The binder covers a patch of the phage replisome organizer protein from Lactococcus lactis where helices and loops meet. Aromatic and aliphatic side chains lie there among charged ones, giving a partner both nonpolar surface to bury and polar groups to satisfy.

The target sequence is: MRGDKRREEERREDKKREEETENLFDNYFQIFSEFTKGIKPQPRIDAMHEFAELSPEQRSEAITGAKNYILWYQNSGNDIKFSKNAAVFLKDMIFIDYQEIPEEQSGYDPELGF

The starting design, a helical minibinder of 68 residues, is: PSPAELAKLHYEEVDRGAAREITALKALLDKASDSDLKDYLEDRIGDYIYLRPRAKGKIQRLERIIAQ

Modelled complex:
């Protein structure tokens, strides 16, 4: 009886953690799916598997990095079909490079006016 | 030239090389009909597009070092 209670509490905590991860993943994946707008399908299952293998800290970094990468990409002038998809973005840890938007893509310095 | 100046020249060549590869791969992509080849070429183009801001960031850091 006591062992059954602890086993049930462990199952509830595991399910809660899985749901929290799935909610974070849905936010992450939506960033990419809105960006491509059906021009290029995003590999949801592969992206979900890669996201689940990240630490909690890396999951937060992935969301920040995805937003910054897409802003950078949209200003780069490159065709959307050449962008990194949501699964590769995680597999190759690209989000580490995008915790801030790369300054190089602007080329323009507002203080200098050129 | 200093080692920092030589390193800067290296990353400038990396960036210019990436630009040339993107152009060449796009030309190959335009001629490709096989779907697996198209996917491969698109992924390679994306790799070089990603490489350029990394090279430019290294150039910028080296410019600061040289200016000291």
């Amino acid at each position: 009886m006591r062992g059954d209670k602890r086993r049930e509490e462990e199952r509830r905590e595991d399910k809660k953690r899985e749901e929290e991860t799935e909610n974070l993943f849905d936010n992450y994946f939506q960033i990419f799916s809105e960006f491509t707008k059906g021009i290029k399908p995003q590999p949801r299952i592969d992206a979900m598997h890669e996201f689940a293998e990240l630490s909690p800290e890396q999951r937060s970094e992935a969301i920040t990095g995805a937003k910054n990468y897409i802003l950078w990409y949209q200003n780069s002038g490159n065709d959307i079909k050449f962008s990194k998809n949501a699964a590769v973005f995680l597999k190759d840890m690209i989000f580490i490079d995008y915790q801030e938007i790369p300054e190089e893509q602007s080329g323009y310095d507002p203080e200098l006016g050129f | 030239p200093s080692p920092a100046e030589l390193a800067k020249l290296h990353y400038e060549e990396v960036d210019r090389g990436a630009a040339r590869e993107i152009t060449a791969l796009k030309a190959l992509l335009d001629k490709a009909s096989d779907s697996d080849l198209k996917d491969y070429l698109e992924d390679r183009i994306g790799d070089y597009i990603y490489l350029r801001p990394r090279a430019k960031g290294k150039i910028q850091r080296l410019e600061r070092i040289i200016a000291q």

All structures here are computed, and the effect of each mutation is inferred from a model's assessment of the interface, with nothing measured.

At the outset, the binder's Lys26 and Leu29 on helix 1, and Glu42, Ile45 and Ile49 on helix 2, surround Phe82 in a target loop. Farther along helix 2, Asp47 forms a salt bridge with the target's Lys84, and Arg54 forms one with its Asp97. The binder's Tyr50 lies against the target's Ile94 and Tyr98, and Pro53 against its Trp72. Each variant is compared with the parent sequence, the best design up to that point. Mutations are always in the binder.

With tryptophan in place of Glu42, tyrosine in place of Gly46 and lysine in place of Gln60, predicted affinity falls steeply. No reliable complex emerges. In the parent, Gly46 just reaches the target's Phe82 and Lys84, and Glu42 already rests on Phe82, so two large rings may crowd this loop, although the three mutations cannot be judged separately.

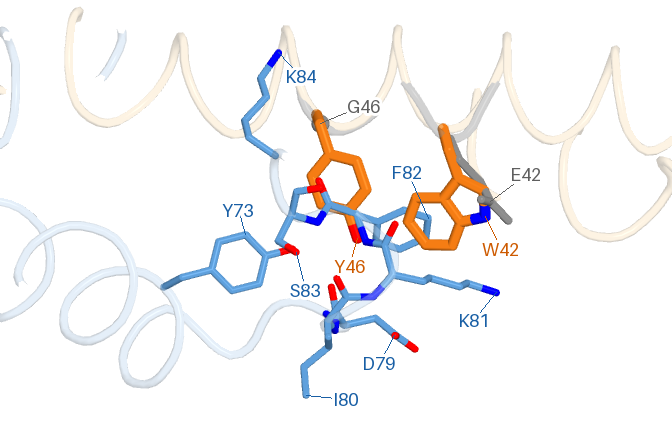
Tyrosine for Gly46 and tryptophan for Glu42, overlaid on the parent's pose near the target's Lys81, Phe82 and Lys84, with old side chains gray, new ones orange and target residues blue. Here and below, any dashes link polar atoms that lie close in one sampled model; the text counts only contacts that most of the models share.

Alanine in place of Gly57 leaves predicted affinity about the same. Neither residue at this helix 2 site makes a lasting contact with the target. The binder shifts and its Tyr50 meets the target's Lys84, but with no net gain, and glycine stays.

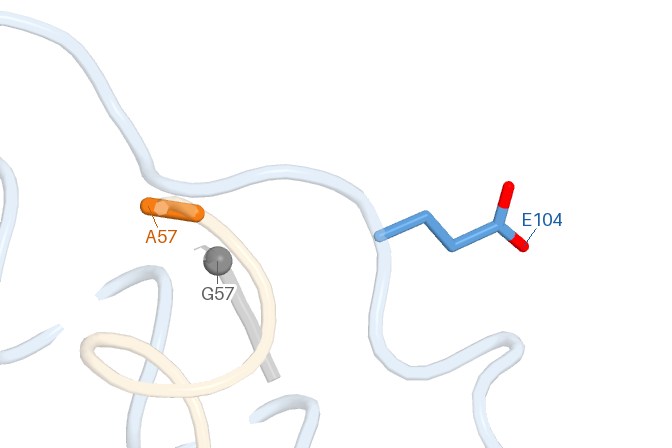
Alanine for Gly57, shown with the target's Glu104.

A variant with glutamate in place of Asp47 and asparagine in place of Gln60 is a poorer predicted binder. The longer acid keeps the salt bridge to the target's Lys84 but comes close to its Asp92, which may repel it. Asn60 touches the target's Gln105, while in the shifted pose the binder's Ile49 loses contact with Trp72.

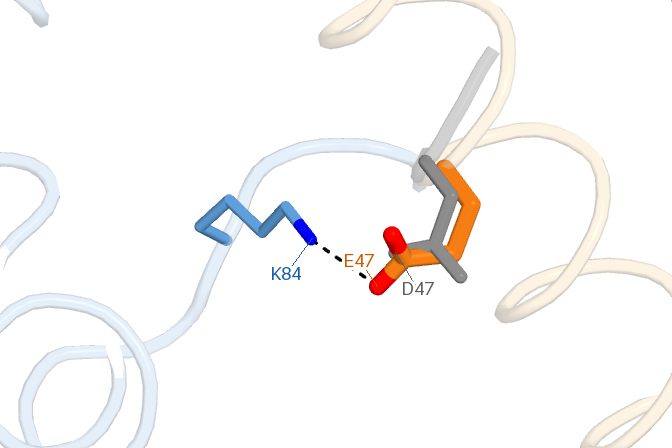
Glutamate for Asp47, beside the target's Lys84.

Histidine in place of Asp47, together with aspartate in place of Ile49, lowers predicted affinity greatly. The model cannot place the binder with confidence. Either mutation could be responsible: one removes the acid paired with the target's Lys84, and the other puts a charge where a hydrocarbon side chain lay against its Trp72, Asn78 and Phe82.

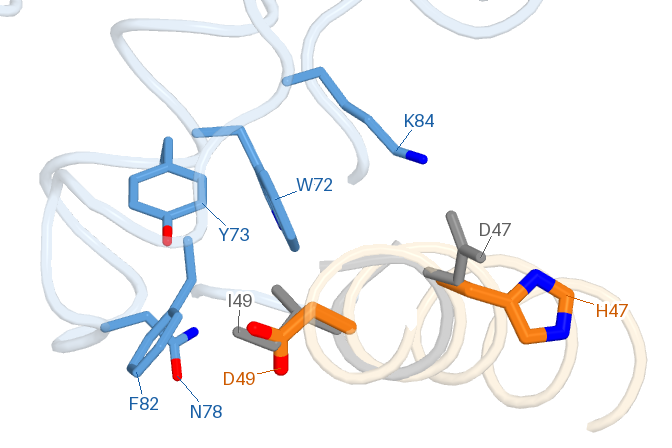
Aspartate for Ile49 and histidine for Asp47, overlaid on the parent's pose with the target's Trp72, Asn78, Phe82 and Lys84.

Tryptophan in place of Lys26 makes a much poorer predicted binder. This single mutation on helix 1 is enough to leave the pose uncertain. Lysine can lay its flexible carbon chain along the target's Phe82, and a broad, rigid indole probably does not fit the same space.

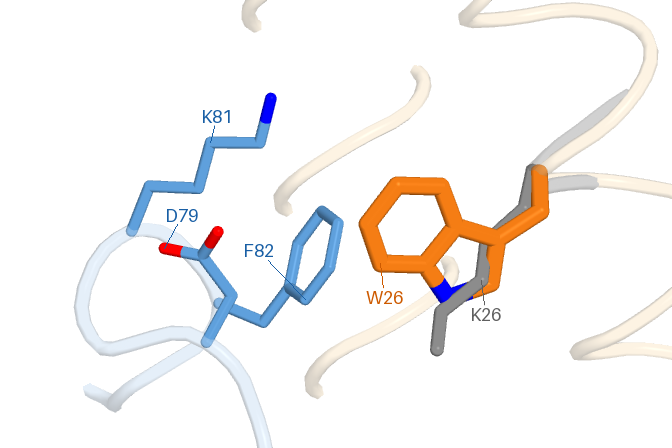
Tryptophan for Lys26, overlaid on the parent's pose near the target's Asp79, Lys81 and Phe82.

When glycine in place of Lys26 is combined with arginine in place of Glu42 and glutamate in place of Asp47, predicted affinity falls sharply. Again there is no dependable pose. Glycine removes a side chain that covered the target's Phe82, and arginine brings positive charge toward a loop bearing the target's Lys81 and Lys84; both are plausible costs.

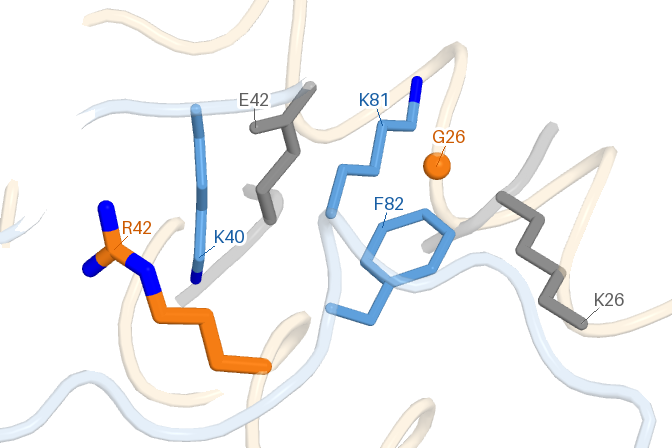
Glycine for Lys26 and arginine for Glu42, with the target's Lys40, Lys81 and Phe82.

With leucine in place of Ile49, glutamate in place of Pro53 and phenylalanine in place of Gly57, predicted affinity rises. The binder shifts, and Phe57 lies against the target's Trp72 and Tyr98, aromatic surface that neither glycine nor alanine reached from this position. Leu49 keeps the contacts with the target's Asn78 and Phe82 but gives up Trp72, and Glu53 only grazes Trp72 and Tyr98. The new ring is a likely source of the gain, though removing a proline may also steady helix 2. All three mutations enter the parent sequence.

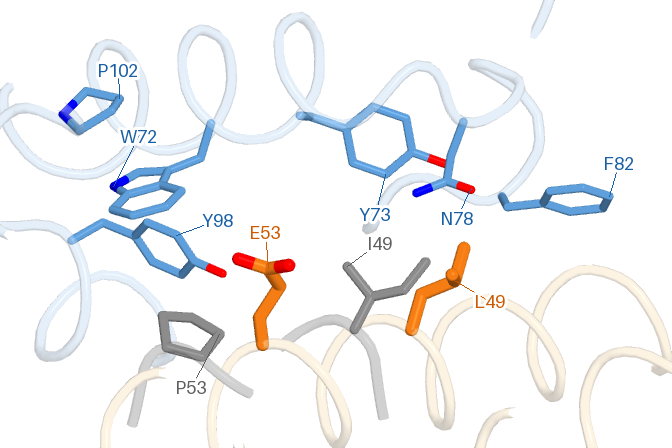
Leucine for Ile49 and glutamate for Pro53, with the target's Trp72, Asn78, Phe82 and Tyr98.

Isoleucine in place of Leu49, tyrosine in place of Arg54 and glycine in place of Arg64 yield a poorer predicted binder. Position 49 keeps the same partners. Tyr54 exchanges the salt bridge with the target's Asp97 for a hydrogen bond to its Glu111, and Gly64 loses a marginal contact with Asp109. The binder's Phe57 also leaves Trp72, which Glu53 now touches. The lost ion pair and ring contact may together account for the decline.

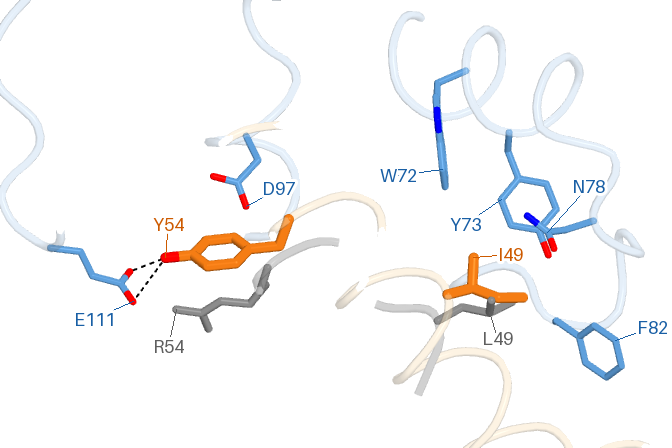
Isoleucine for Leu49 and tyrosine for Arg54, with the target's Trp72, Phe82, Asp97 and Glu111.

Phenylalanine in place of Tyr50 with alanine in place of Phe57 brings a large fall in predicted affinity. Lacking a hydroxyl, Phe50 cannot keep the hydrogen bond to the target's Asp97; it rests on Asp97 and Tyr98 and leaves Lys84 and Ile94. Ala57 is too short to reach the target's Trp72 and Tyr98. A new salt bridge from the binder's Asp43 to Lys84 does not make up for these losses.

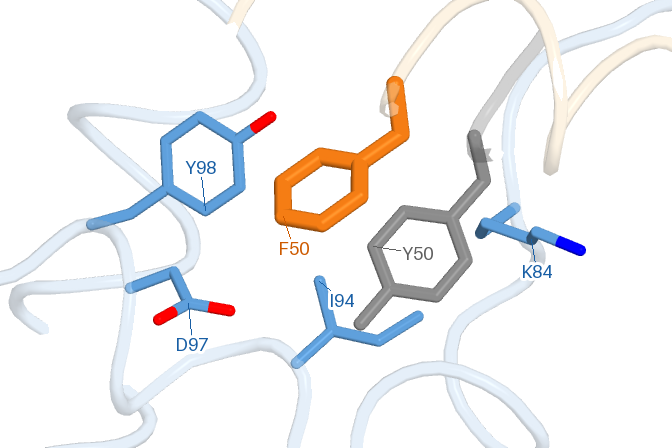
Phenylalanine for Tyr50, among the target's Lys84, Ile94, Asp97 and Tyr98.

A variant carrying methionine in place of Glu42 and lysine in place of Tyr50 is a far poorer predicted binder. Its position on the target is unresolved. Lysine at 50 would bring a charge against the target's nonpolar Ile94 and close to its like-charged Lys84, a likely penalty, though methionine may contribute.

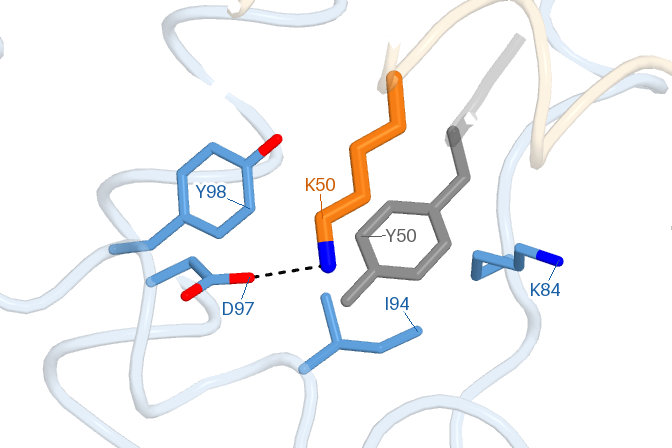
Lysine for Tyr50, with the target's Lys84, Ile94, Asp97 and Tyr98.

Isoleucine in place of Leu49 and leucine in place of Tyr50 make a better predicted binder. Ile49 regains the target's Trp72 while keeping Asn78 and Phe82, and Leu50 settles against its Ile94 and Tyr98. The binder's Glu53 now hydrogen-bonds to Trp72, and its Arg61 to the backbone of the target's Ser106. The gain comes despite the loss of tyrosine's hydrogen bond to Asp97, suggesting that nonpolar fit matters more at position 50. Both mutations are kept, which restores the original residue at 49.

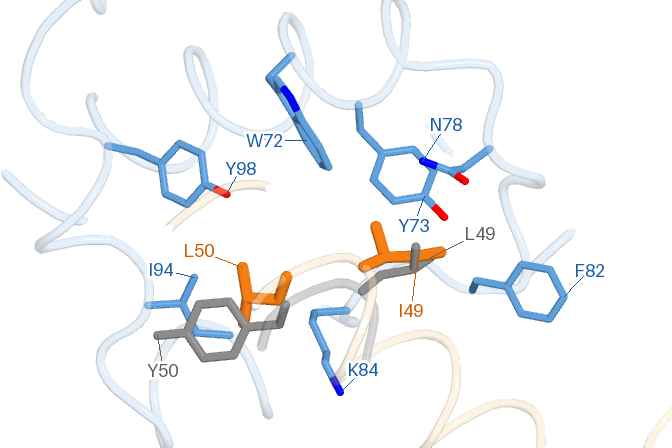
Leucine for Tyr50 and isoleucine for Leu49, with the target's Trp72, Phe82, Ile94 and Tyr98.

With valine in place of Ile45 and alanine in place of Leu50, predicted affinity drops a long way. Val45 still touches the target's Phe82, but Ala50 loses Ile94 and scarcely reaches Tyr98. The binder's Phe57 comes off Tyr98 as well. An underfilled space at position 50 is the likelier cause.

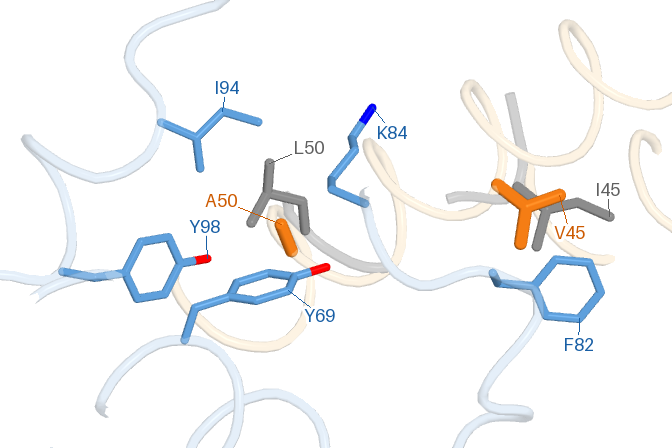
Alanine for Leu50 and valine for Ile45, with the target's Phe82, Ile94 and Tyr98.

Predicted affinity falls with phenylalanine in place of Glu42, methionine in place of Leu50 and glutamate in place of Lys58. Phe42 still touches the target's Lys81 and Phe82 but cannot form the parent's salt bridge to Lys81. Met50 contacts the target's Lys84 and Ile94, leaving Tyr98, which Phe57 also loses as the pose shifts. Reversing the charge at 58 removes salt bridges to the target's Asp109 and Glu111, and helix 1 loses contacts near the target's C terminus. The cost cannot be assigned to any one mutation.

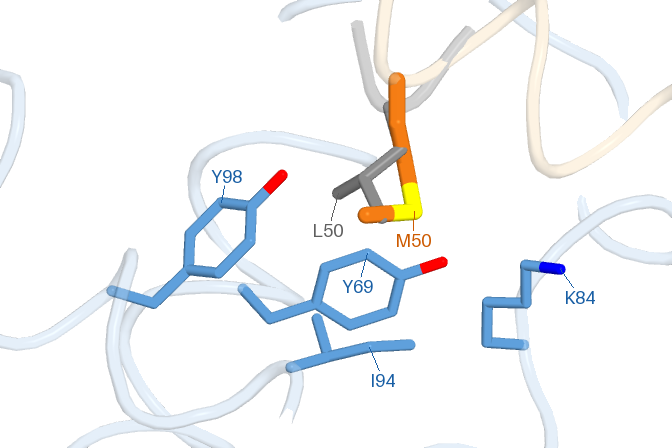
Methionine for Leu50, with the target's Tyr69, Lys84, Ile94 and Tyr98.

Phenylalanine in place of Gly46, tryptophan in place of Leu50 and tyrosine in place of Arg64 give a much poorer predicted binder. No convincing complex is found. As with tyrosine earlier, a ring at 46 may leave too little room for the target's Phe82 and Lys84. Tryptophan may also overfill the leucine site, and the arginine that hydrogen-bonded to the backbone of the target's Gln105 is gone.

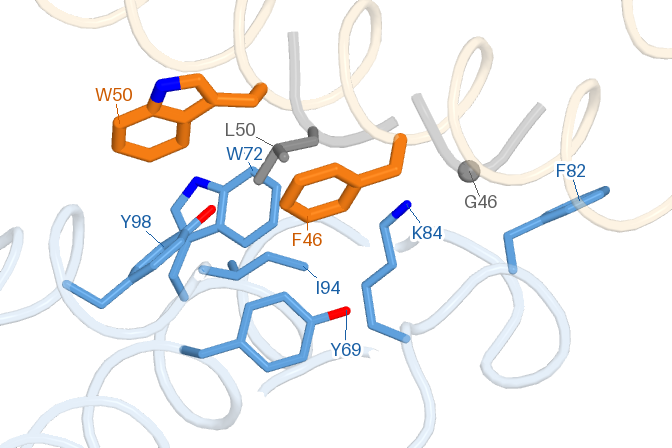
Phenylalanine for Gly46 and tryptophan for Leu50, with the target's Phe82, Lys84, Ile94 and Tyr98.

Aspartate in place of Glu53 raises predicted affinity. Glutamate touched the target's Trp72 and Tyr98 but hydrogen-bonded only to Trp72, whereas aspartate hydrogen-bonds to both. The shorter side chain appears to hold its carboxylate where the indole NH and the phenolic hydroxyl can each reach it. The binder shifts, bringing Phe57 onto the target's Ile101 and giving up some peripheral contacts, including the salt bridge from its Lys58 to Asp109. Asp53 joins the parent sequence.

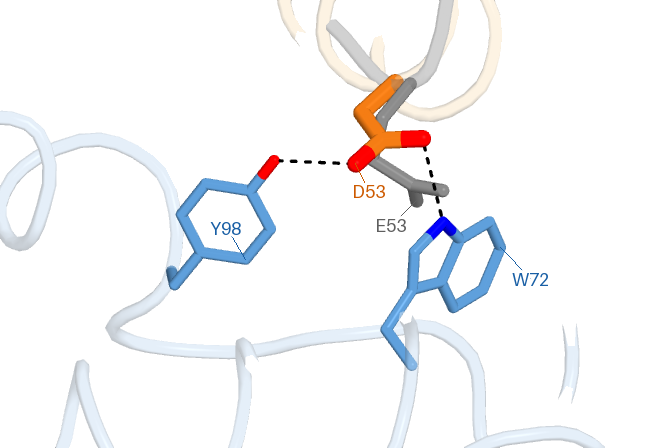
Aspartate for Glu53, with the target's Trp72 and Tyr98.

Lysine in place of Leu29 and asparagine in place of Asp47 produce a poorer predicted binder. Lys29 still lies on the target's Phe82 but sets a positive charge near its Lys81. Asn47 reduces the salt bridge with the target's Lys84 to a hydrogen bond, although the binder's Asp43 pairs with that lysine in the shifted pose. Both mutations make the binder less complementary in charge to this basic loop, which may explain the fall.

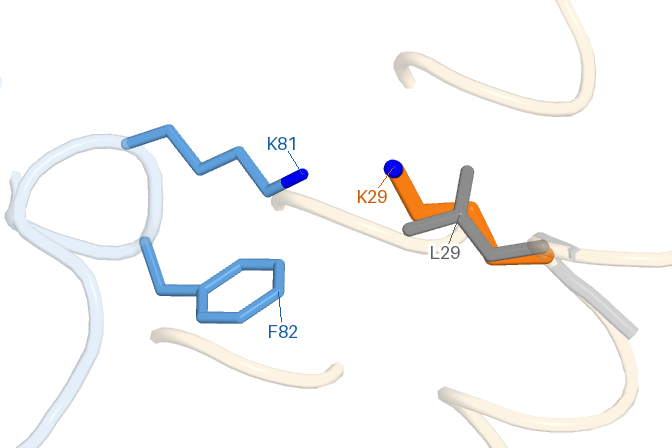
Lysine for Leu29, beside the target's Lys81 and Phe82.

With leucine in place of Glu42, predicted affinity is essentially unchanged. Leucine keeps the contact with the target's Phe82 and adds one with Lys81, so an acid does not seem to be required here. Glutamate is retained.

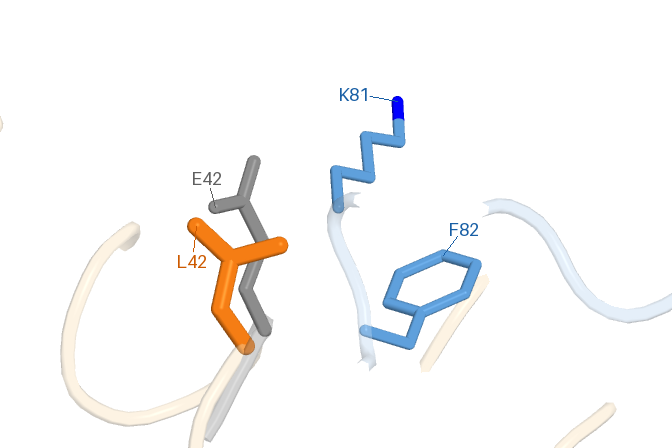
Leucine for Glu42, beside the target's Lys81 and Phe82.

The best design is therefore the one that acquired Asp53, and its sequence is: PSPAELAKLHYEEVDRGAAREITALKALLDKASDSDLKDYLEDRIGDYILLRDRAKFKIQRLERIIAQ

It differs from the starting design by leucine at 50, aspartate at 53 and phenylalanine at 57, all on one face of helix 2. It is a far better predicted binder, and its interface is modelled with confidence.

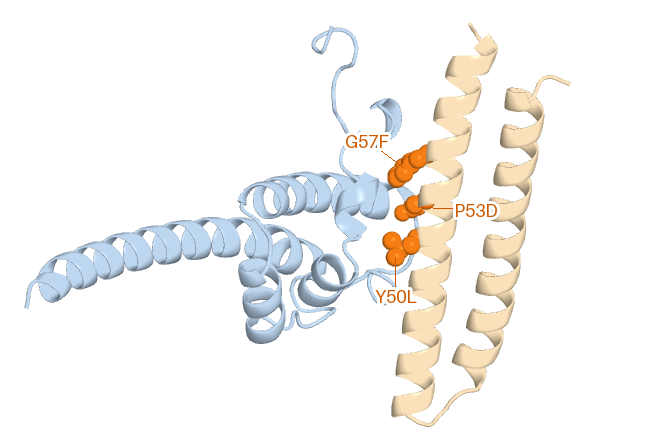
The whole final complex, with the target pale blue, the binder pale orange and the side chains that differ from the start as orange spheres.

The predictions favor a binder that engages two neighbouring parts of this target. Around the target's Phe82, they favor the close fit of binder residues Lys26, Leu29, Ile45 and Ile49, with glutamate or leucine at 42, glycine at 46, and aspartate at 47 to pair with the target's Lys84. On the adjoining surface, they favor a medium-sized aliphatic side chain, leucine, at 50 against the target's Ile94 and Tyr98; a short acid at 53 to accept hydrogen bonds from Trp72 and Tyr98; arginine at 54 opposite Asp97; and an aromatic ring at 57 across Trp72, Tyr98, Ile101 and Pro102.

They disfavor tryptophan at 26 and, on the less direct evidence of combined mutations, rings at 46, a charge at 49, added positive charge near the target's Lys81 and Lys84, and a very small, very large or charged residue at 50.